A lone tyrosine sits on a β-strand of the target, the small ubiquitin-related modifier (SUMO), amid a few hydrophobic side chains, several acidic ones and some arginines. The binder facing this site is an antibody Fv.

Target sequence: MADDQKPDAGDAGSEYIKLKVVGQDSNEIHFRVKMTTQMGKLKKSYSERVGVPVTSLRFLFDGRRINDDETPKQLEMENDDVIEVYQEQTGGN

Starting binder: VH: EVTLKESGPALVKPTQTLTLTCTFSGFSLSAAGMILGWIRQPPGKALEWLANIDRKDRKYYNPSLKNRLTISKDTSKNQVVLTMTNMDPVDTATYYCARRALPRSYVWGQGTMVTVSS VL: DIQMTQSPSSLSASVGDRVTITCLASEDINGLLAWYQQKPGKAPKLLIYAAYNLASGVPSRFSGSGSGTDYTLTISSLQPEDFATYYCQQFFSGLWTFGGGTKVEIK

Predicted complex (target, then binder):
């Protein structure tokens, strides 16, 4: 009786999902996040990749602004869900 | 290549129920951020939103028409259906289906004219 | 429910004029607003999405501005093909409320 010890299979479904972040230029960046990841981290990572301040961007899921302290679990996100990114009105005017 | 096409009767008698079908291709209602809705326009008058349905089957209705409208989807048939009860001559209009997805993806059908008269 | 108040309901203008059209939302719509142009007998054509962004193929004389509840469409120098009816539409929270429209007529 030769059994592989399975790794902690109970943790295998913890809870990475792929999220598609789509900007106004149709540029699409994919993130793998845990269901417990605070969305502020995703926002910051996206803003760094596209080279603009995070405060100049709006991040929306299902028409709602995403708050930094929210998680994919709280927002009921699923694999392949889309986050839309729009520029804030920033005319300094 | 996203397309939307409205179909249904061109003529409806007062009190009857109108059923309109939007048949689409080139996208899935299961995709995140996807919303499909119905808008109408009486001849010479403004656009009036009727109803929306999204991928999570959340349904939104114009409050002034809420008791008369039902929206549903059949993802396997690529269809969204609008039902409007108790039709009246004032409901004579062109009925459009439209899809919103992603920042740039706003697609309207060509519209279908529905006349309500006896 | 979000109400959209569009003004003016109509205006007369000459080729070359600067035209502004305003939409006021009854609550903050977070920039989720589109502007459409519609000519008689045709479906509306998207001009501006997400309050500020020109749709593909739309001339740069069109621009959108505003935030929160107050939004403006500007045509910097009106052309003959711009005589049409314009609508704003909000799509915040999945509701698609339209403004009452603005008919732009030749003077």

All structures and binding outcomes here are computed, not measured. Binder residues are marked VH or VL and numbered sequentially along each chain; unmarked residues are the target's. Each variant is compared with the parent sequence, the best design so far.

## Variant 1

VH Arg55 forms salt bridges with Glu78 and Asp81, while VL Leu32 rests against Leu60 and Tyr86. Would you expect VH Arg55→Glu/VL Leu32→Gly to improve, impair or maintain binding?

Result: It likely impairs predicted binding. The model cannot place the binder reliably. Charge reversal and lost hydrophobic contact could both contribute.

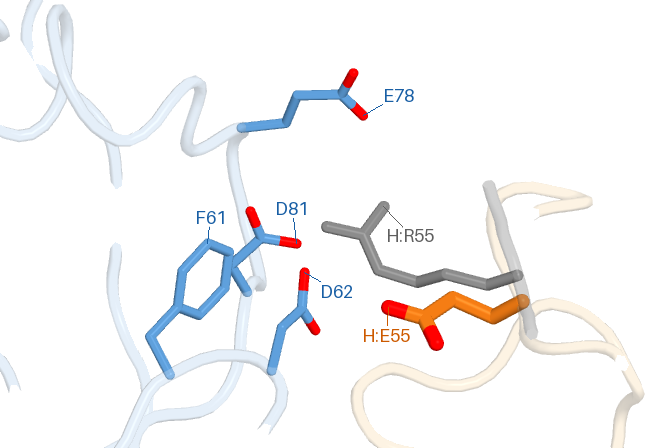
VH Arg55→Glu, overlaid on the parent's pose near Phe61, Asp62, Glu78 and Asp81, with the old side chain gray, the new orange and target residues blue. Here and below, any dashes link polar atoms that lie close in one sampled model; only those that persist from model to model count as bonds in the text.

## Variant 2

How does VH Arg55→Gly/VL Leu32→Asp, at those same salt-bridging and hydrophobic positions, change affinity?

Result: Predicted affinity falls, again without a reliable pose. Glycine cannot form salt bridges, and aspartate probably suits Leu60 and Tyr86 poorly.

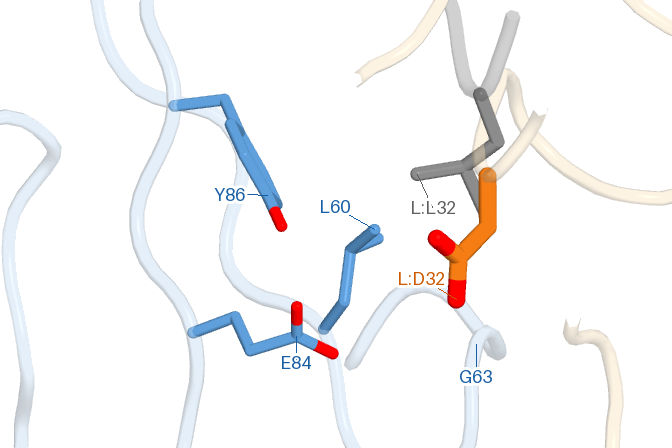
VL Leu32→Asp with Leu60, Gly63, Glu84 and Tyr86.

## Variant 3

VH Pro103 lies against Tyr86, and VL Gly31 grazes Arg58. True or false: VH Pro103→Phe/VL Gly31→Gln weakens binding?

Result: False; predicted binding strengthens, and this becomes the parent sequence. VH Phe103 spans Val22, Gly23, Gln24, Glu84 and Tyr86, its backbone hydrogen-bonding to Glu84. VL Gln31 meets Glu88 and bonds to the Gln89 backbone. The ring's broad coverage is a plausible reason, though either replacement could contribute.

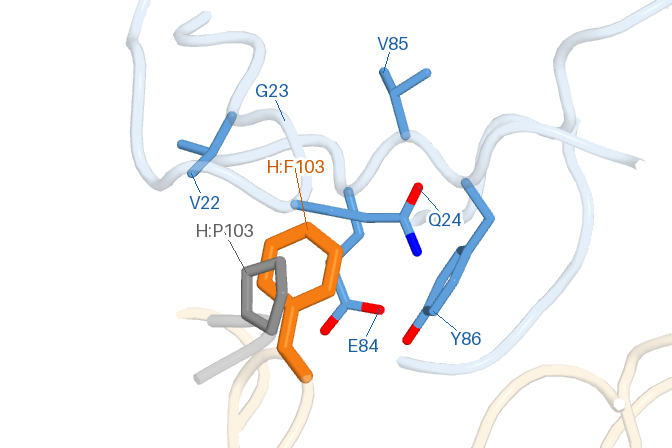
VH Pro103→Phe with Val22, Gly23, Gln24, Glu84 and Tyr86.

## Variant 4

VL Asn30 leans on Arg58 and hydrogen-bonds to Arg65. Should you prioritize VL Asn30→Gly when choosing binders to make?

Result: Yes; predicted binding rises, and the replacement is carried forward. Glycine only brushes Arg58 and Glu88, but elsewhere VH Gly33 and VH Arg55 gain contacts with Asp62, and VH Ile35 with Gly63. Removing the side chain may let the Fv settle closer to that loop.

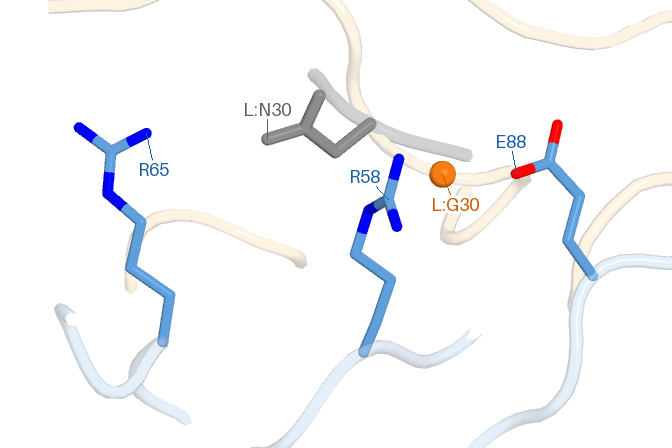
VL Asn30→Gly with Arg58, Arg65 and Glu88.

## Variant 5

VH Ile35 sits against Asp62 and Gly63, while VL Gly30 skims Arg58 and Glu88. Does VH Ile35→Lys/VL Gly30→Tyr improve, impair or maintain binding?

Result: It is predicted to impair binding severely. No dependable pose emerges, so crowding by tyrosine or burial of lysine's charge remains conjecture.

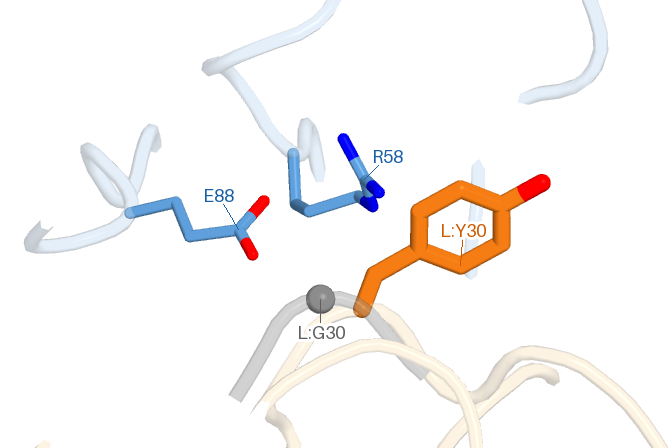
VL Gly30→Tyr, overlaid on the parent's pose near Arg58 and Glu88.

## Variant 6

The VH Gly33 backbone hydrogen-bonds to Asp62, and VL Phe91 lightly contacts Leu60, Gly63 and Tyr86. What does VH Gly33→Asp/VL Phe91→Ile do to affinity?

Result: Computed affinity drops sharply. VH Asp33 loses the hydrogen bond and lies near Glu84, which probably repels it. The smaller VL Ile91 retains only a faint contact with Gly63.

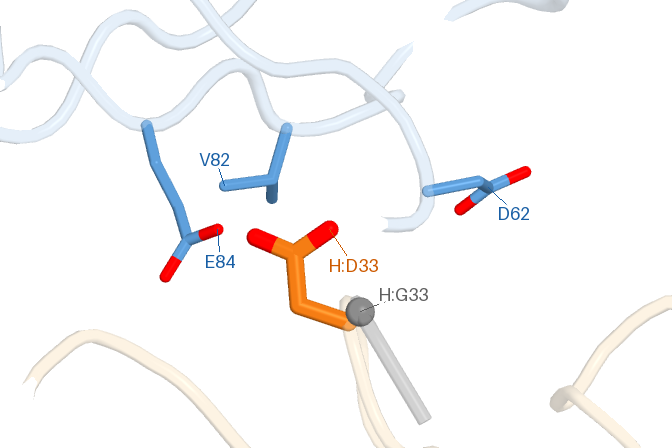
VH Gly33→Asp with Asp62, Val82 and Glu84.

## Variant 7

VH Lys56 rests on Phe61 and pairs with Glu78 and Asp81. True or false: VH Lys56→Asn makes a weaker binder?

Result: True, it is predicted to be weaker. Asparagine hydrogen-bonds to Asp62 instead, apparently too little compensation for lysine's reach and charge.

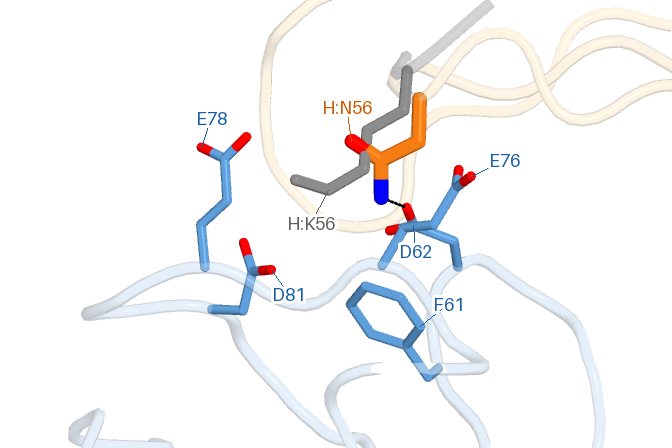
VH Lys56→Asn with Phe61, Asp62, Glu78 and Asp81.

## Variant 8

VL Ser93 is just within reach of Arg64 and Arg65. Does VL Ser93→Glu deserve priority?

Result: No; modelled binding falls. Glutamate forms no salt bridge with either arginine, and the backbone hydrogen bond between VL Phe92 and Arg65 disappears. Merely approaching an opposite charge seems insufficient.

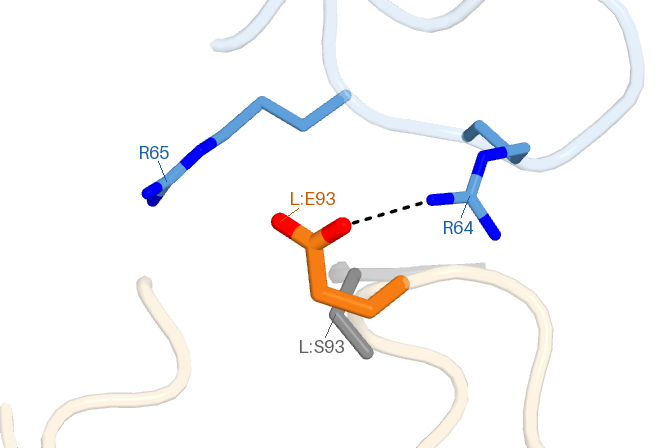
VL Ser93→Glu with Arg64 and Arg65.

## Variant 9

VH Arg104 grazes Gln24 and Tyr86. Will VH Arg104→Phe improve, impair or maintain binding?

Result: It roughly maintains predicted binding, and the parent sequence stays. The ring settles on Tyr86, but VH Gly33 and VH Ile35 lose contacts with Asp62 and Gly63, respectively, perhaps cancelling the gain.

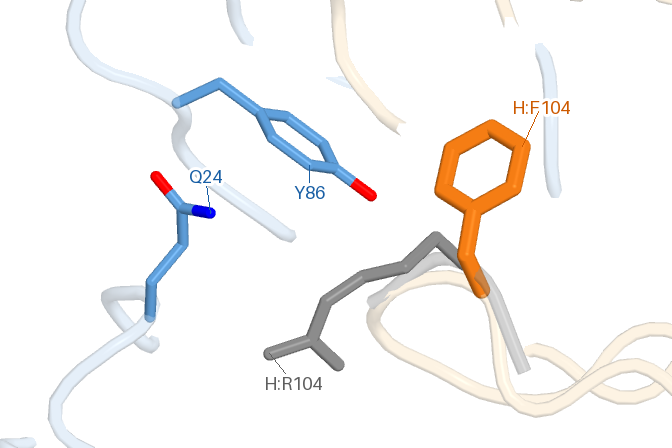
VH Arg104→Phe with Gln24 and Tyr86.

## Variant 10

VH Ile35 contacts Asp62 and Gly63. VH Arg58 forms salt bridges with Asp62 and Glu76 and bonds to the Leu75 backbone. How does VH Ile35→Asn/VH Arg58→Ala change affinity?

Result: It greatly lowers predicted affinity, leaving the pose uncertain. Losing both hydrophobic contact and positive charge around Asp62 may be responsible.

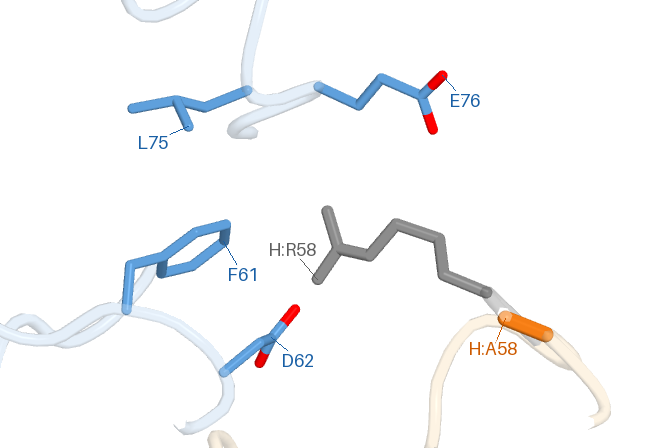
VH Arg58→Ala with Phe61, Asp62, Leu75 and Glu76.

## Variant 11

VH Arg55 now pairs with Asp62 and Asp81, while VL Ser93 brushes Arg64 and Arg65. True or false: VH Arg55→Asp/VL Ser93→Lys weakens binding?

Result: True; modelled binding is far weaker. The pose shifts, with VH Asp55 near the like-charged Asp81 and VL Lys93 only skimming Asp62, Gly63 and Arg64. Repulsion plausibly unsettles the interface.

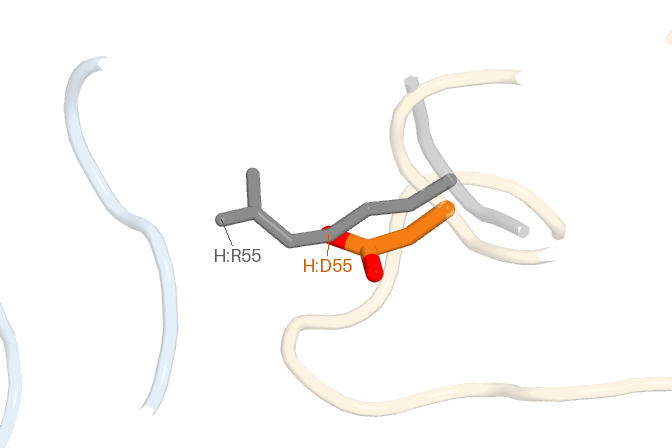
VH Arg55→Asp, with the parent overlaid on the new pose and no target residue close enough to draw.

## Variant 12

VH Arg100 forms a salt bridge with Glu84 and hydrogen-bonds to Tyr86. VH Phe103 covers both, plus Val22 through Gln24. Should you prioritize VH Arg100→Trp/VH Phe103→Lys?

Result: No; binding is expected to fall. VH Trp100 finds no stable partner, and VH Lys103 keeps only the backbone bond to Glu84. The lost salt bridge and aromatic packing may both matter.

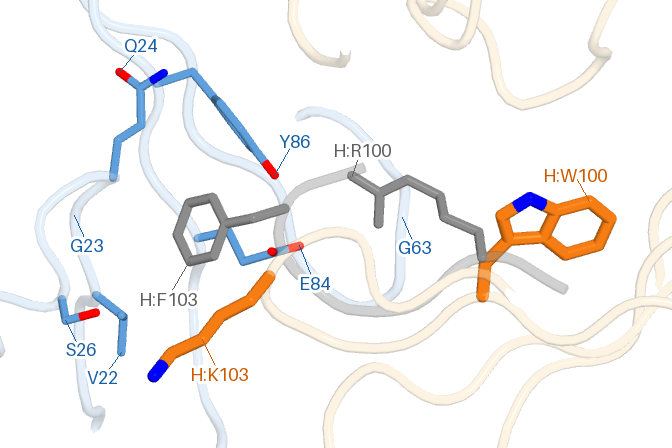
VH Arg100→Trp/VH Phe103→Lys with Val22, Gln24, Glu84 and Tyr86.

## Variant 13

VL Gly94 makes slight contact with Gly63 and Arg64. Do you expect VL Gly94→His to improve, impair or maintain binding?

Result: Predicted binding holds about level, so histidine is not kept. It lies against Arg64, but losing the backbone bond between VL Phe92 and Arg65 may offset that.

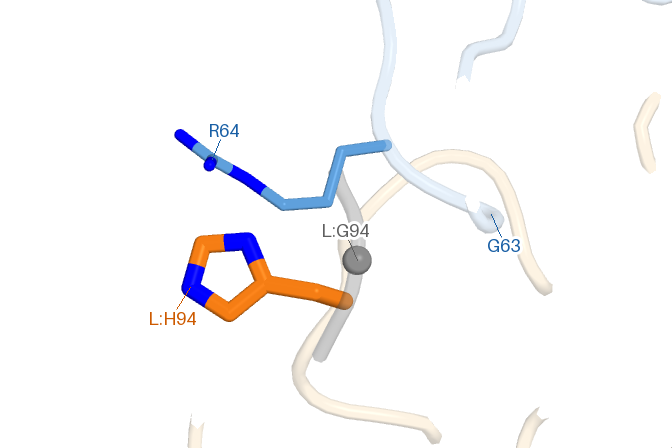
VL Gly94→His with Gly63 and Arg64.

## Variant 14

VH Arg100 and VH Phe103 both engage Glu84 and Tyr86, with the ring extending to Val22 through Gln24. How does VH Arg100→Tyr/VH Phe103→Arg affect affinity?

Result: It lowers computed affinity. VH Tyr100 hydrogen-bonds to Glu84, while VH Arg103 keeps its backbone bond but turns to Ser26. These polar contacts apparently cannot replace the salt bridge and ring packing.

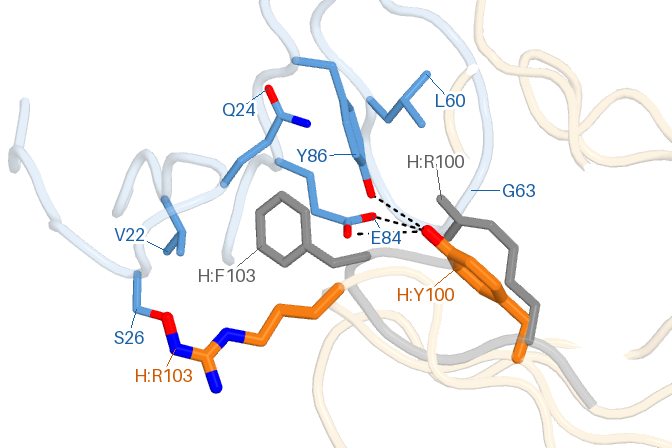
VH Arg100→Tyr/VH Phe103→Arg with Val22, Ser26, Glu84 and Tyr86.

## Variant 15

VL Gln31 lies along Glu88 and Gln89, bonding to the latter's backbone, and VL Gly94 grazes Gly63 and Arg64. True or false: VL Gln31→Gly/VL Gly94→Leu makes a weaker binder?

Result: False; it is predicted to be stronger and becomes the parent sequence. VL Leu94 nestles against Gly63 and Arg64. VL Gly31 scarcely reaches Glu88, but framework residues VL Ser67 and VL Gly68 now engage it. Added packing, a closer framework approach or both could explain the gain.

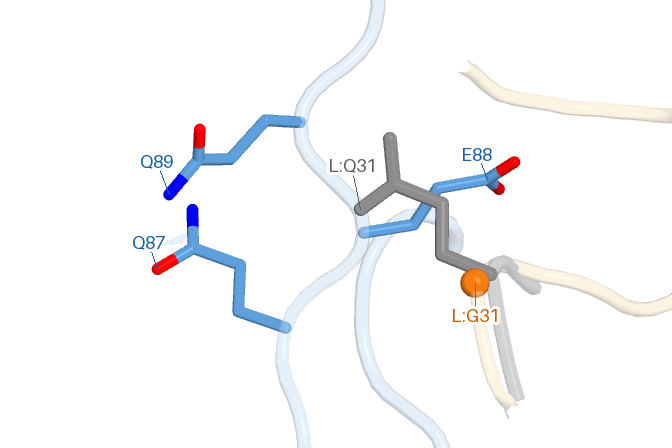
VL Gln31→Gly with Gln87, Glu88 and Gln89.

## Variant 16

VH Arg100 pairs with Glu84, and the VL Gly30 backbone hydrogen-bonds to the target's Arg58. Is VH Arg100→Tyr/VL Gly30→Arg worth prioritizing?

Result: No; predicted binding falls. VH Tyr100 makes no lasting contact. VL Arg30 keeps the backbone bond, pairs with Glu88 and bonds to the Thr55 backbone, but presses against the positive Arg58. That repulsion and the lost Glu84 salt bridge may outweigh the gains.

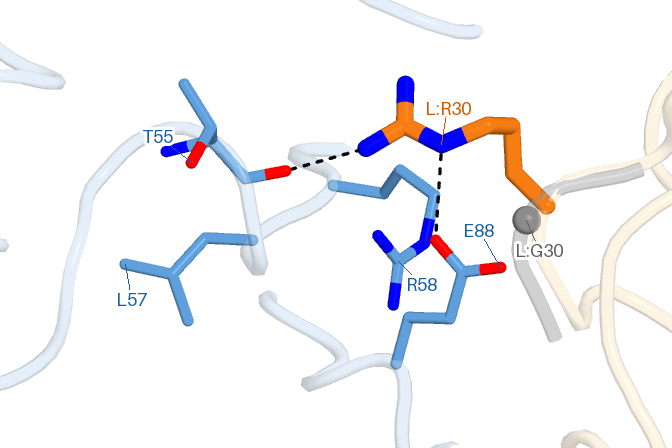
VL Gly30→Arg with Thr55, Leu57, Arg58 and Glu88.

## What the target wants

The best design is variant 15, predicted to bind far better than the start. It carries VH Pro103→Phe/VL Asn30→Gly/VL Gly94→Leu, with VL position 31 back at glycine.

Final binder: VH: EVTLKESGPALVKPTQTLTLTCTFSGFSLSAAGMILGWIRQPPGKALEWLANIDRKDRKYYNPSLKNRLTISKDTSKNQVVLTMTNMDPVDTATYYCARRALFRSYVWGQGTMVTVSS VL: DIQMTQSPSSLSASVGDRVTITCLASEDIGGLLAWYQQKPGKAPKLLIYAAYNLASGVPSRFSGSGSGTDYTLTISSLQPEDFATYYCQQFFSLLWTFGGGTKVEIK

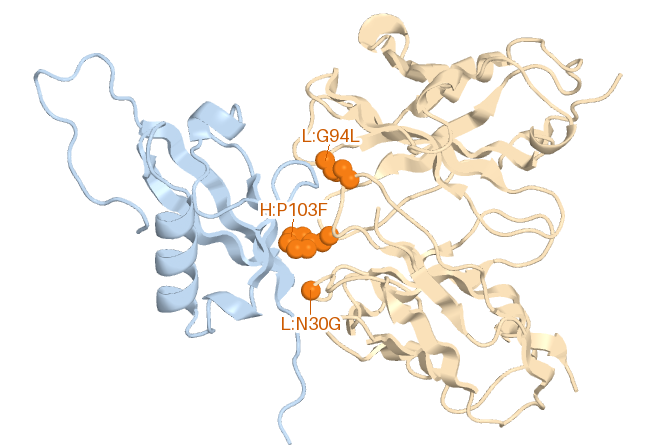
The final complex, with the target pale blue, the binder pale orange and side chains that differ from the start as orange spheres.

The predictions favor positive VH side chains facing the target's acids: VH Arg55 at Asp62 and Asp81, VH Lys56 at Glu78, and VH Arg100 at Glu84. Around Tyr86 they favor hydrophobic cover from VH Phe103, VL Leu32 and VL Phe91, with VL Leu94 against Gly63 and Arg64. Glycine suits VL position 30 and VH position 33, where the backbone does the bonding. Only VH Lys56 and VL Gly30 are supported by single replacements; the rest is inferred from paired changes and contacts.

The predictions also favor keeping acids away from VH positions 33 and 55 and VL positions 32 and 93, avoiding bulk at VL position 30, and not giving up VH Ile35 and VH Arg58 together.